# Redesigning a minibinder for a DUF3800 domain-containing protein

Our target is a bacterial DUF3800 domain-containing protein.

Target sequence: MTIITKPSIGLTQFTDFTMKGSAAKTKFVKDIKYQEDYHPIKDYWRALREGLKKYHENRYNDSYLLAIIDDAIPARQKNYQEAVKAYLKFLKNKKVQWFEPGKSNWYCDELTVRSNPELGLIIDDIPYLIKLYFKGKNERIDKHKCRSALTLLKDSHYSIEHPKSIKHAILNVQKGRLITDDESTEYHQIALESDAAQFMFIWNRL

Starting binder sequence: GHKISKLEQYSNDLDQDAWEFEYGGKKYIIVQRQLYFSLWAADGTLIARAASIEEAKEETIKYYNKQ

A model of the two together, with the target as the first chain:
Amino acid sequence: MTIITKPSIGLTQFTDFTMKGSAAKTKFVKDIKYQEDYHPIKDYWRALREGLKKYHENRYNDSYLLAIIDDAIPARQKNYQEAVKAYLKFLKNKKVQWFEPGKSNWYCDELTVRSNPELGLIIDDIPYLIKLYFKGKNERIDKHKCRSALTLLKDSHYSIEHPKSIKHAILNVQKGRLITDDESTEYHQIALESDAAQFMFIWNRL
Amino acid sequence: GHKISKLEQYSNDLDQDAWEFEYGGKKYIIVQRQLYFSLWAADGTLIARAASIEEAKEETIKYYNKQ
């Protein structure tokens, strides 16, 4: 695998960039371009995120998710328990089937934003590509960030052909709330491209 | 001798590509960055910044043999 010479960043990195004030944006891009390594243990939700994929893909029963709580570092167990409880409540009384979501990227000029959905779920006969959102302590998704992310997911290129009825969604795991938006407009698309252009402008000067 | 296990690919919480594997019964993680791949021991030690996944595997073997 070759060293990437053009920026390829994650959806979370991109949306966090768009939310930074002007003074902070240059440092944020610098940190992405040259940055100190992100320690893998800082991936707080990895075990649950990967566990939710396996839970659905392999059709495990709920005891599988409960075991993930017990296996988590003690300091994380309370938050894991709350998230699993909310997720199981979200699933209650719904017909749910797994499908492979594949990989996805959003492209704007030289910028690639990796936008892989974590889950592909048919929920009550509606197919969703779902990006999982794990809240920190304060736990409301900013509506601008959510709208921006959903527009990007809708405009992404997917490695797997999906049905035209496919819906793009963000799941707030700790709230058990599926957020979908079929109302992406040209203004939202222009805003994304403008944000990408700003990112690239800063990137090229670092 | 030991062998590098099959790399299990995942995406981390920054949507970066990452791979987990074993060597000598110990777990290691490679994370793709913009300019390199970072190689980590399970205890959080940054072992190397490699130009490729294959170089990261070589650095894993070197690191293990120094233990």
């Amino acid at each position: 695998m070759t060293i990437i010479t053009k920026p390829s960043i994650g959806l979370t990195q991109f949306t966090d960039f768009t939310m930074k004030g002007s003074a902070a944006k240059t440092k944020f891009v610098k940190d992405i371009k040259y940055q100190e390594d992100y320690h893998p243990i800082k991936d707080y939700w990895r075990a649950l995120r990967e566990g939710l994929k396996k839970y659905h893909e392999n059709r495990y029963n709920d005891s599988y998710l409960l075991a993930i709580i017990d296996d988590a570092i003690p300091a994380r167990q309370k938050n894991y328990q709350e998230a699993v409880k909310a997720y199981l409540k979200f699933l209650k009384n719904k017909k749910v089937q797994w499908f492979e979501p594949g990989k996805s990227n959003w492209y704007c000029d030289e910028l690639t934003v990796r936008s892989n959905p974590e889950l592909g779920l048919i929920i009550d006969d509606i197919p969703y590509l779902i990006k999982l959102y794990f809240k920190g302590k304060n736990e409301r998704i900013d509506k601008h960030k959510c709208r921006s992310a959903l527009t990007l997911l809708k405009d992404s290129h997917y490695s797997i052909e999906h049905p035209k009825s496919i819906k793009h969604a963000i799941l707030n795991v700790q709230k058990g709330r599926l957020i979908t938006d079929d109302e992406s407009t040209e203004y939202h698309q222009i805003a994304l491209e403008s944000d990408a252009a700003q990112f690239m402008f800063i990137w090229n000067r670092l | 001798g030991h062998k590098i296990s099959k790399l299990e690919q995942y995406s981390n919480d920054l949507d970066q590509d990452a791979w987990e594997f074993e060597y000598g019964g110990k777990k290691y993680i490679i994370v793709q960055r913009q300019l390199y791949f970072s190689l980590w021991a399970a205890d959080g030690t940054l072992i190397a910044r490699a130009a490729s996944i294959e170089e990261a595997k070589e650095e894993t073997i070197k690191y293990y043999n120094k233990q």

Every structure we discuss is a computed model of the two proteins together, and every binding outcome is a prediction, not a measurement.

## Aspartate 15 to histidine, leucine 35 to valine

With these two binder replacements, predicted binding is greatly reduced. In the parent sequence, our best design so far, Asp15 on the second strand forms a salt bridge with target Lys131 and hydrogen bonds with target Leu11 and Arg114. Loop residue Leu35 only grazes the target. The candidate cannot be placed reliably; losing the acid is a plausible cause, though we cannot separate the replacements.

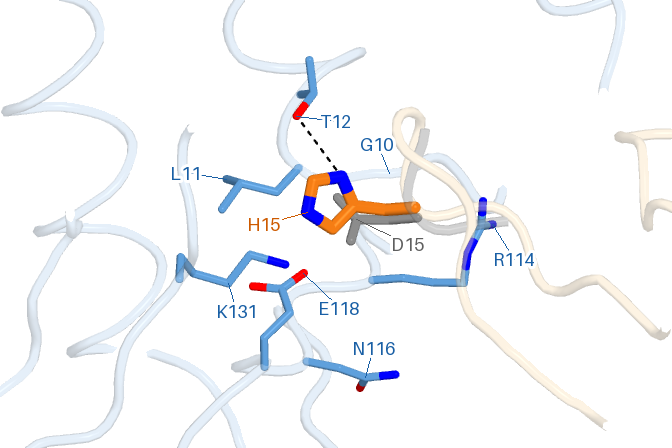
Aspartate 15 to histidine, with the old side chain gray, the new one orange, and target residues including Arg114 and Lys131 blue. Throughout, dashed lines are the polar contacts of just the one model drawn; some don't hold up in repeat predictions, and the text doesn't count them.

## Asparagine 12 to arginine

Arginine at position 12 makes the modelled interaction much weaker. The original asparagine, on the first strand, lightly brushes target Tyr38, Asp43 and Arg49. A long, positive side chain may fit poorly here, but we have no dependable model of the new complex to inspect.

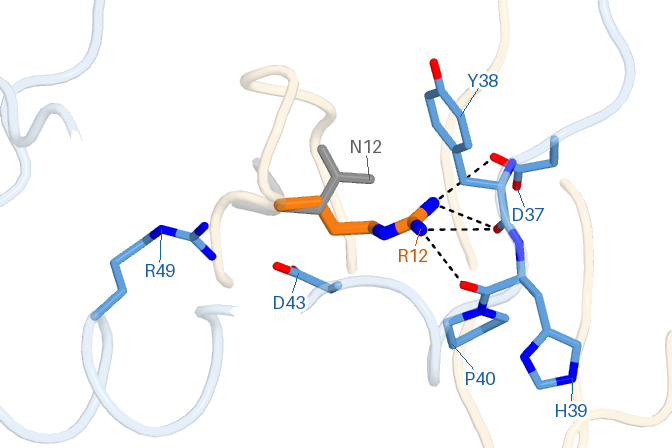
Asparagine 12 to arginine, near target Tyr38, Asp43 and Arg49.

## Leucine 14 to tyrosine, isoleucine 29 to threonine

This candidate is predicted to bind more tightly and becomes the parent sequence. Leu14, in a loop, rests against target Gln13 and Tyr38. Tyrosine keeps both contacts, reaches target Thr12 and adds a backbone hydrogen bond to target Arg114. On the third strand, Thr29 meets target Pro40 just as isoleucine does. The broader ring may fill its site better, although either replacement could contribute.

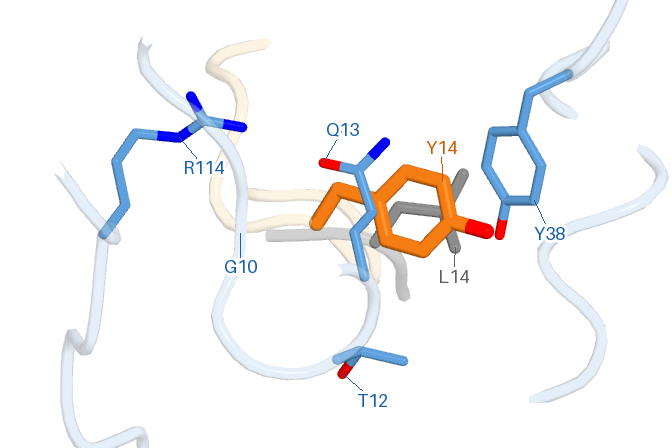
Leucine 14 to tyrosine, among target Thr12, Gln13, Tyr38 and Arg114.

## Lysine 6 to glutamate, aspartate 13 to proline

Predicted binding is improved, so we carry both loop replacements forward. Position 6 makes no lasting target contact in either form. Asp13 has a salt bridge to target Arg49 but sits near the like charge of target Asp43. Proline gives up that bridge and nestles against target Tyr38 and Asp43, while binder Tyr10 gains a hydrogen bond to target Tyr38. Less repulsion and a stiffer loop may help, but proline is not tested alone.

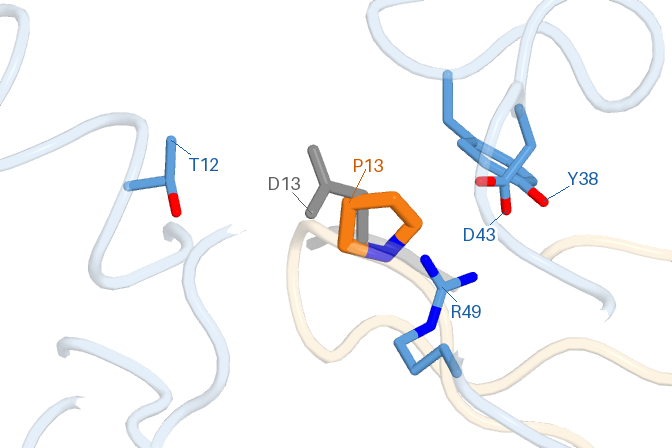
Aspartate 13 to proline, beside target Tyr38, Asp43 and Arg49.

## Tyrosine 14 to valine

When we put valine at position 14, the modelled interaction gets much weaker. Tyrosine spans target Thr12, Gln13, Asp37 and Tyr38. Valine keeps only Gln13 and Tyr38 of that patch, and the backbone hydrogen bond to target Arg114 disappears. A short, branched side chain apparently covers too little surface.

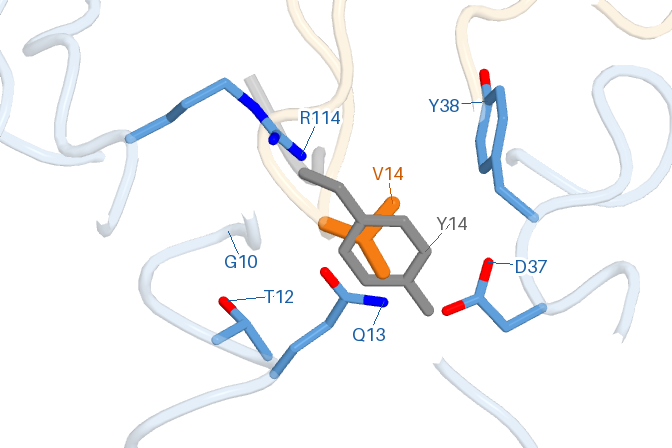
Tyrosine 14 to valine, with target Thr12, Gln13, Asp37 and Tyr38.

## Tyrosine 14 to aspartate, arginine 33 to glutamate

Together, these acids sharply reduce predicted binding. Asp14 retains the backbone bond to target Arg114, but its packing shrinks to target Gln13. In another binder loop, Glu33 forfeits arginine's salt bridges to target Glu36 and Asp37 and brings negative charge beside them. Lost packing and repulsion probably both matter.

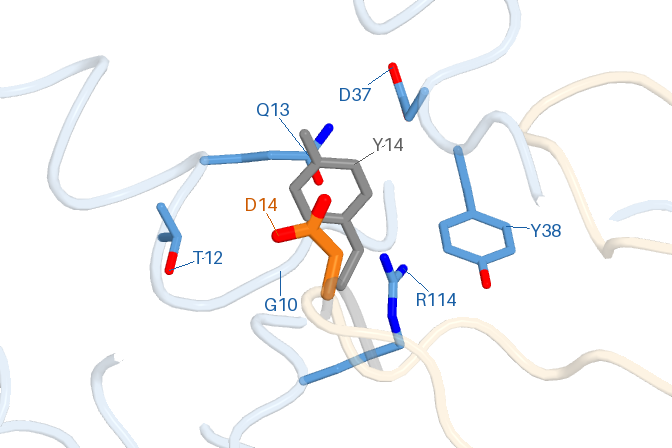
Tyrosine 14 to aspartate, with target Gln13, Asp37, Tyr38 and Arg114.

## Glutamine 32 to glutamate

The modelled interaction gets stronger with glutamate at position 32, which joins the parent sequence. Neither side chain at this third-strand position touches the target consistently. Elsewhere, binder Glu8 gains a salt bridge to target Lys54, and binder Arg33 loses a hydrogen bond to target Gln35. The effect seems indirect, since local contacts do not explain it.

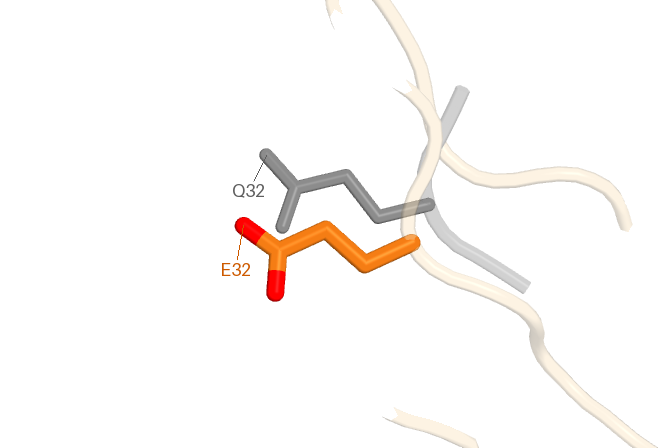
Glutamine 32 to glutamate, with no target residue near enough to draw.

## Glutamine 34 to lysine

The Lys34 candidate is predicted to bind more weakly. From its loop, glutamine lies against target Ile4, Pro7 and Ser8 and hydrogen bonds to the target backbone at Lys6 and Ser8. Lysine keeps only the bond to target Lys6, and neighbouring binder Leu35 loses its packing too. An amide, able to both donate and accept hydrogen bonds, may suit this stretch better.

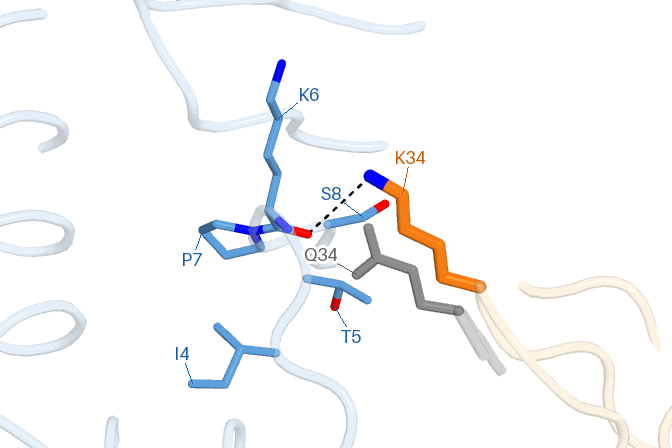
Glutamine 34 to lysine, alongside target Ile4 through Ser8.

## Asparagine 12 to histidine, arginine 33 to tyrosine

Here predicted binding is much reduced. His12 touches target Tyr38, as asparagine does. Tyr33 leans on target Glu36 and bonds to the backbone of target Tyr38, but cannot reproduce arginine's salt bridges. As with glutamate at 33, losing the positive charge is a likely cost, though histidine may share the responsibility.

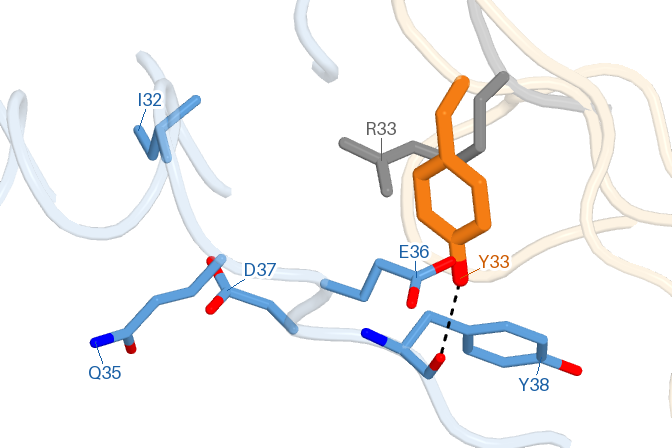
Arginine 33 to tyrosine, near target Glu36, Asp37 and Tyr38.

## Serine 38 to proline, glycine 44 to proline

The two prolines leave the modelled interaction far weaker. Both positions only skim the target, before and after, so direct contacts tell us little. Proline may disrupt backbone hydrogen bonding in the fourth strand at 38, or restrict the loop at 44.

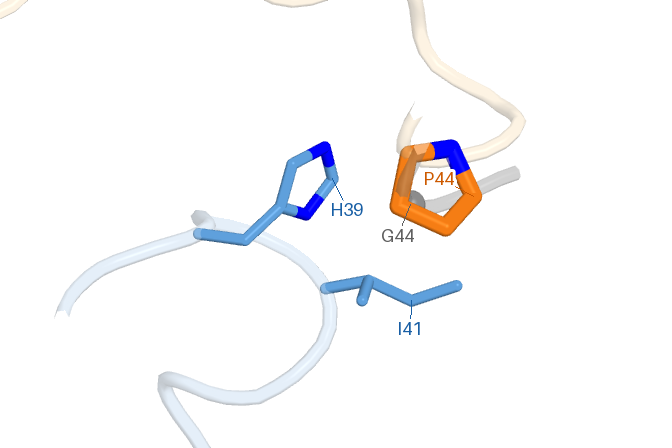
Glycine 44 to proline, near target His39 and Ile41.

## Aspartate 15 to glutamate, glutamine 34 to methionine

We expect this candidate to bind more weakly. Glu15 preserves the salt bridge to target Lys131 and the backbone bond to target Arg114. Met34 retains glutamine's packing and reaches target Trp203, but loses the hydrogen bonds to the target backbone. That loss echoes the lysine result, although the longer acid at 15 could also cost something.

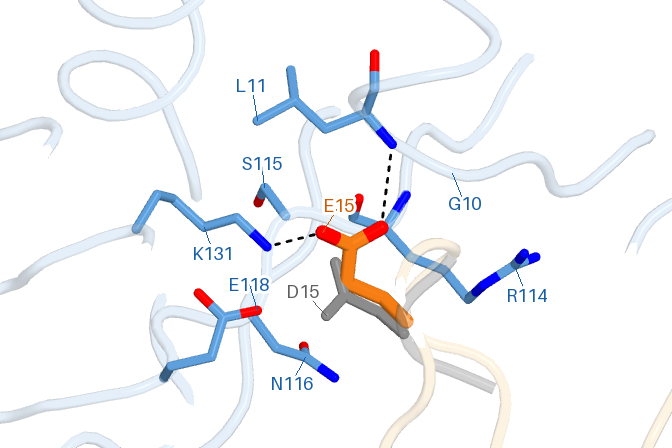
Aspartate 15 to glutamate, among target Arg114, Asn116, Glu118 and Lys131.

## Tryptophan 40 to isoleucine

Isoleucine at position 40 reduces predicted binding by a wide margin. On the fourth strand, tryptophan covers target Glu36, His39 and Pro40, whereas isoleucine reaches only the proline. Hydrophobic character alone seems insufficient without the ring's breadth.

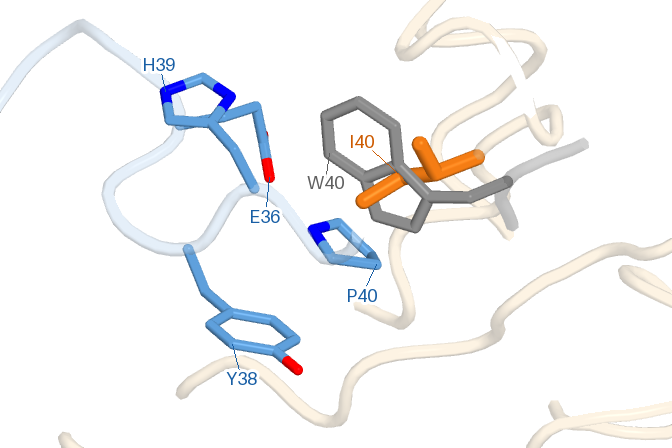
Tryptophan 40 to isoleucine, facing target Glu36, His39 and Pro40.

## Serine 11 to histidine

With histidine at position 11, the binder is predicted to bind far more weakly. This first-strand residue keeps its backbone hydrogen bond to target Arg49 and even adds one to target Glu50. The contacts do not account for the drop; the larger side chain may be hard to accommodate.

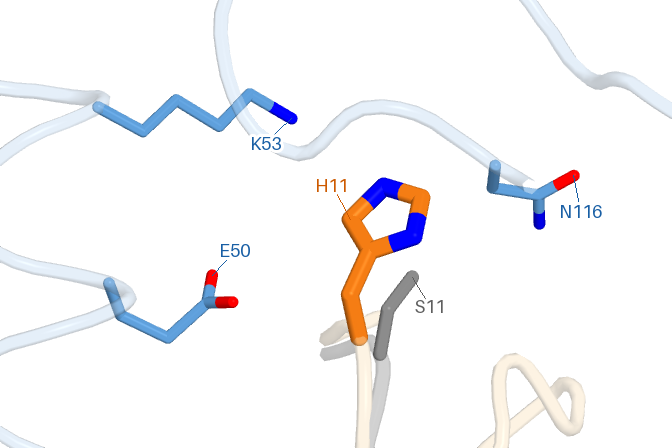
Serine 11 to histidine, near target Glu50, Lys53 and Asn116.

## Tyrosine 10 to phenylalanine, aspartate 15 to lysine

The modelled interaction gets much weaker with this pair, and no trustworthy arrangement of the complex emerges. Phenylalanine lacks the hydroxyl that lets first-strand Tyr10 bond to target Tyr38. Lysine reverses the charge that pairs with target Lys131. Either change could be responsible.

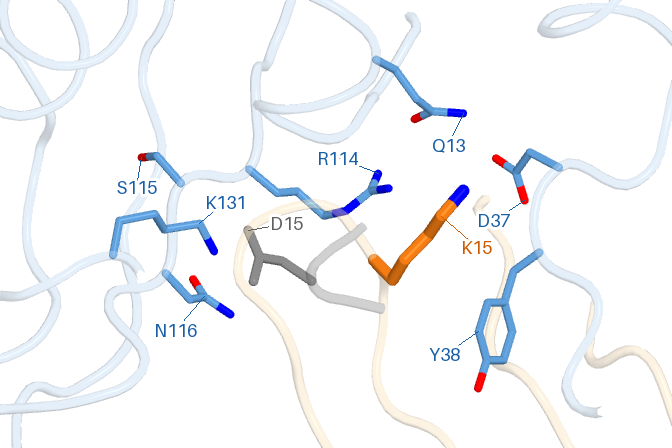
Aspartate 15 to lysine, overlaid on the parent's pose near target Arg114, Asn116 and Lys131.

## Glutamate 20 to aspartate, valine 31 to alanine

Shortening these two strand residues greatly reduces predicted binding. In the parent sequence, Glu20 forms a salt bridge with target Arg46, and Val31 sits against target Tyr38. The shorter side chains may fail to reach, but the candidate's placement is too uncertain to tell.

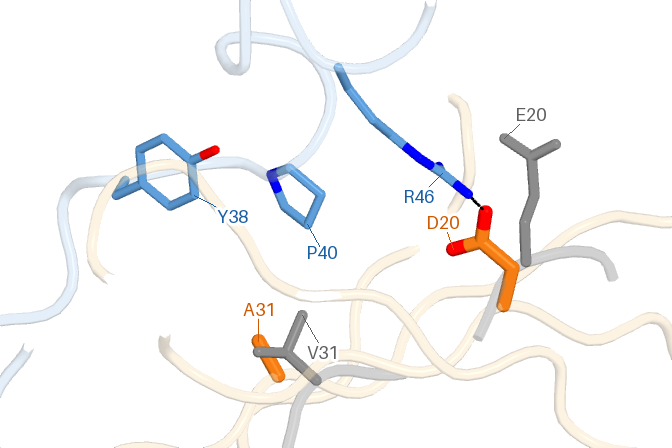
Glutamate 20 to aspartate and valine 31 to alanine, with target Tyr38, Pro40 and Arg46.

## What this target asks of a binder

Our best design carries Glu6, Pro13, Tyr14, Thr29 and Glu32, and is predicted to bind far more tightly than the starting binder.

Its sequence: GHKISELEQYSNPYDQDAWEFEYGGKKYTIVERQLYFSLWAADGTLIARAASIEEAKEETIKYYNKQ

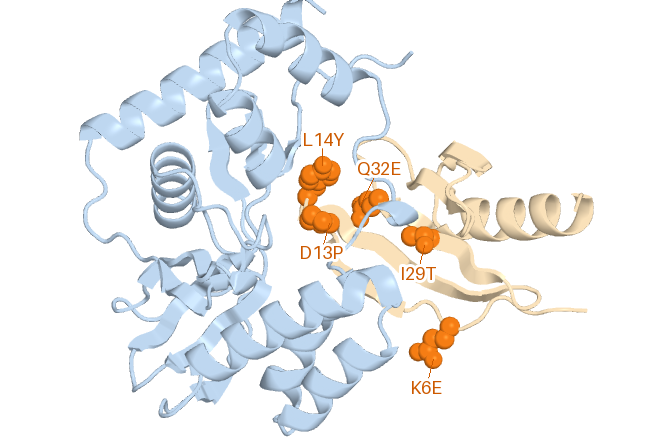
The whole final complex, with the target pale blue, the binder pale orange and the replaced side chains as orange spheres.

For packing, the predictions favor broad aromatic side chains: binder Tyr14 across target Thr12, Gln13 and Tyr38, and binder Trp40 over target His39 and Pro40. They also favor an amide at binder position 34, against the target backbone, and glutamate at 32, for unclear reasons.

Paired replacements give more tentative support to proline at 13, tyrosine at 10, valine at 31 and matched charges: binder Asp15 with target Lys131, binder Glu20 with target Arg46, and binder Arg33 with target Glu36 and Asp37.

In the binder, the predictions steer us away from smaller side chains at 14 and 40, bulkier ones at 11 and 12, lost or reversed charges at 15 and 33, and the pair of prolines at 38 and 44.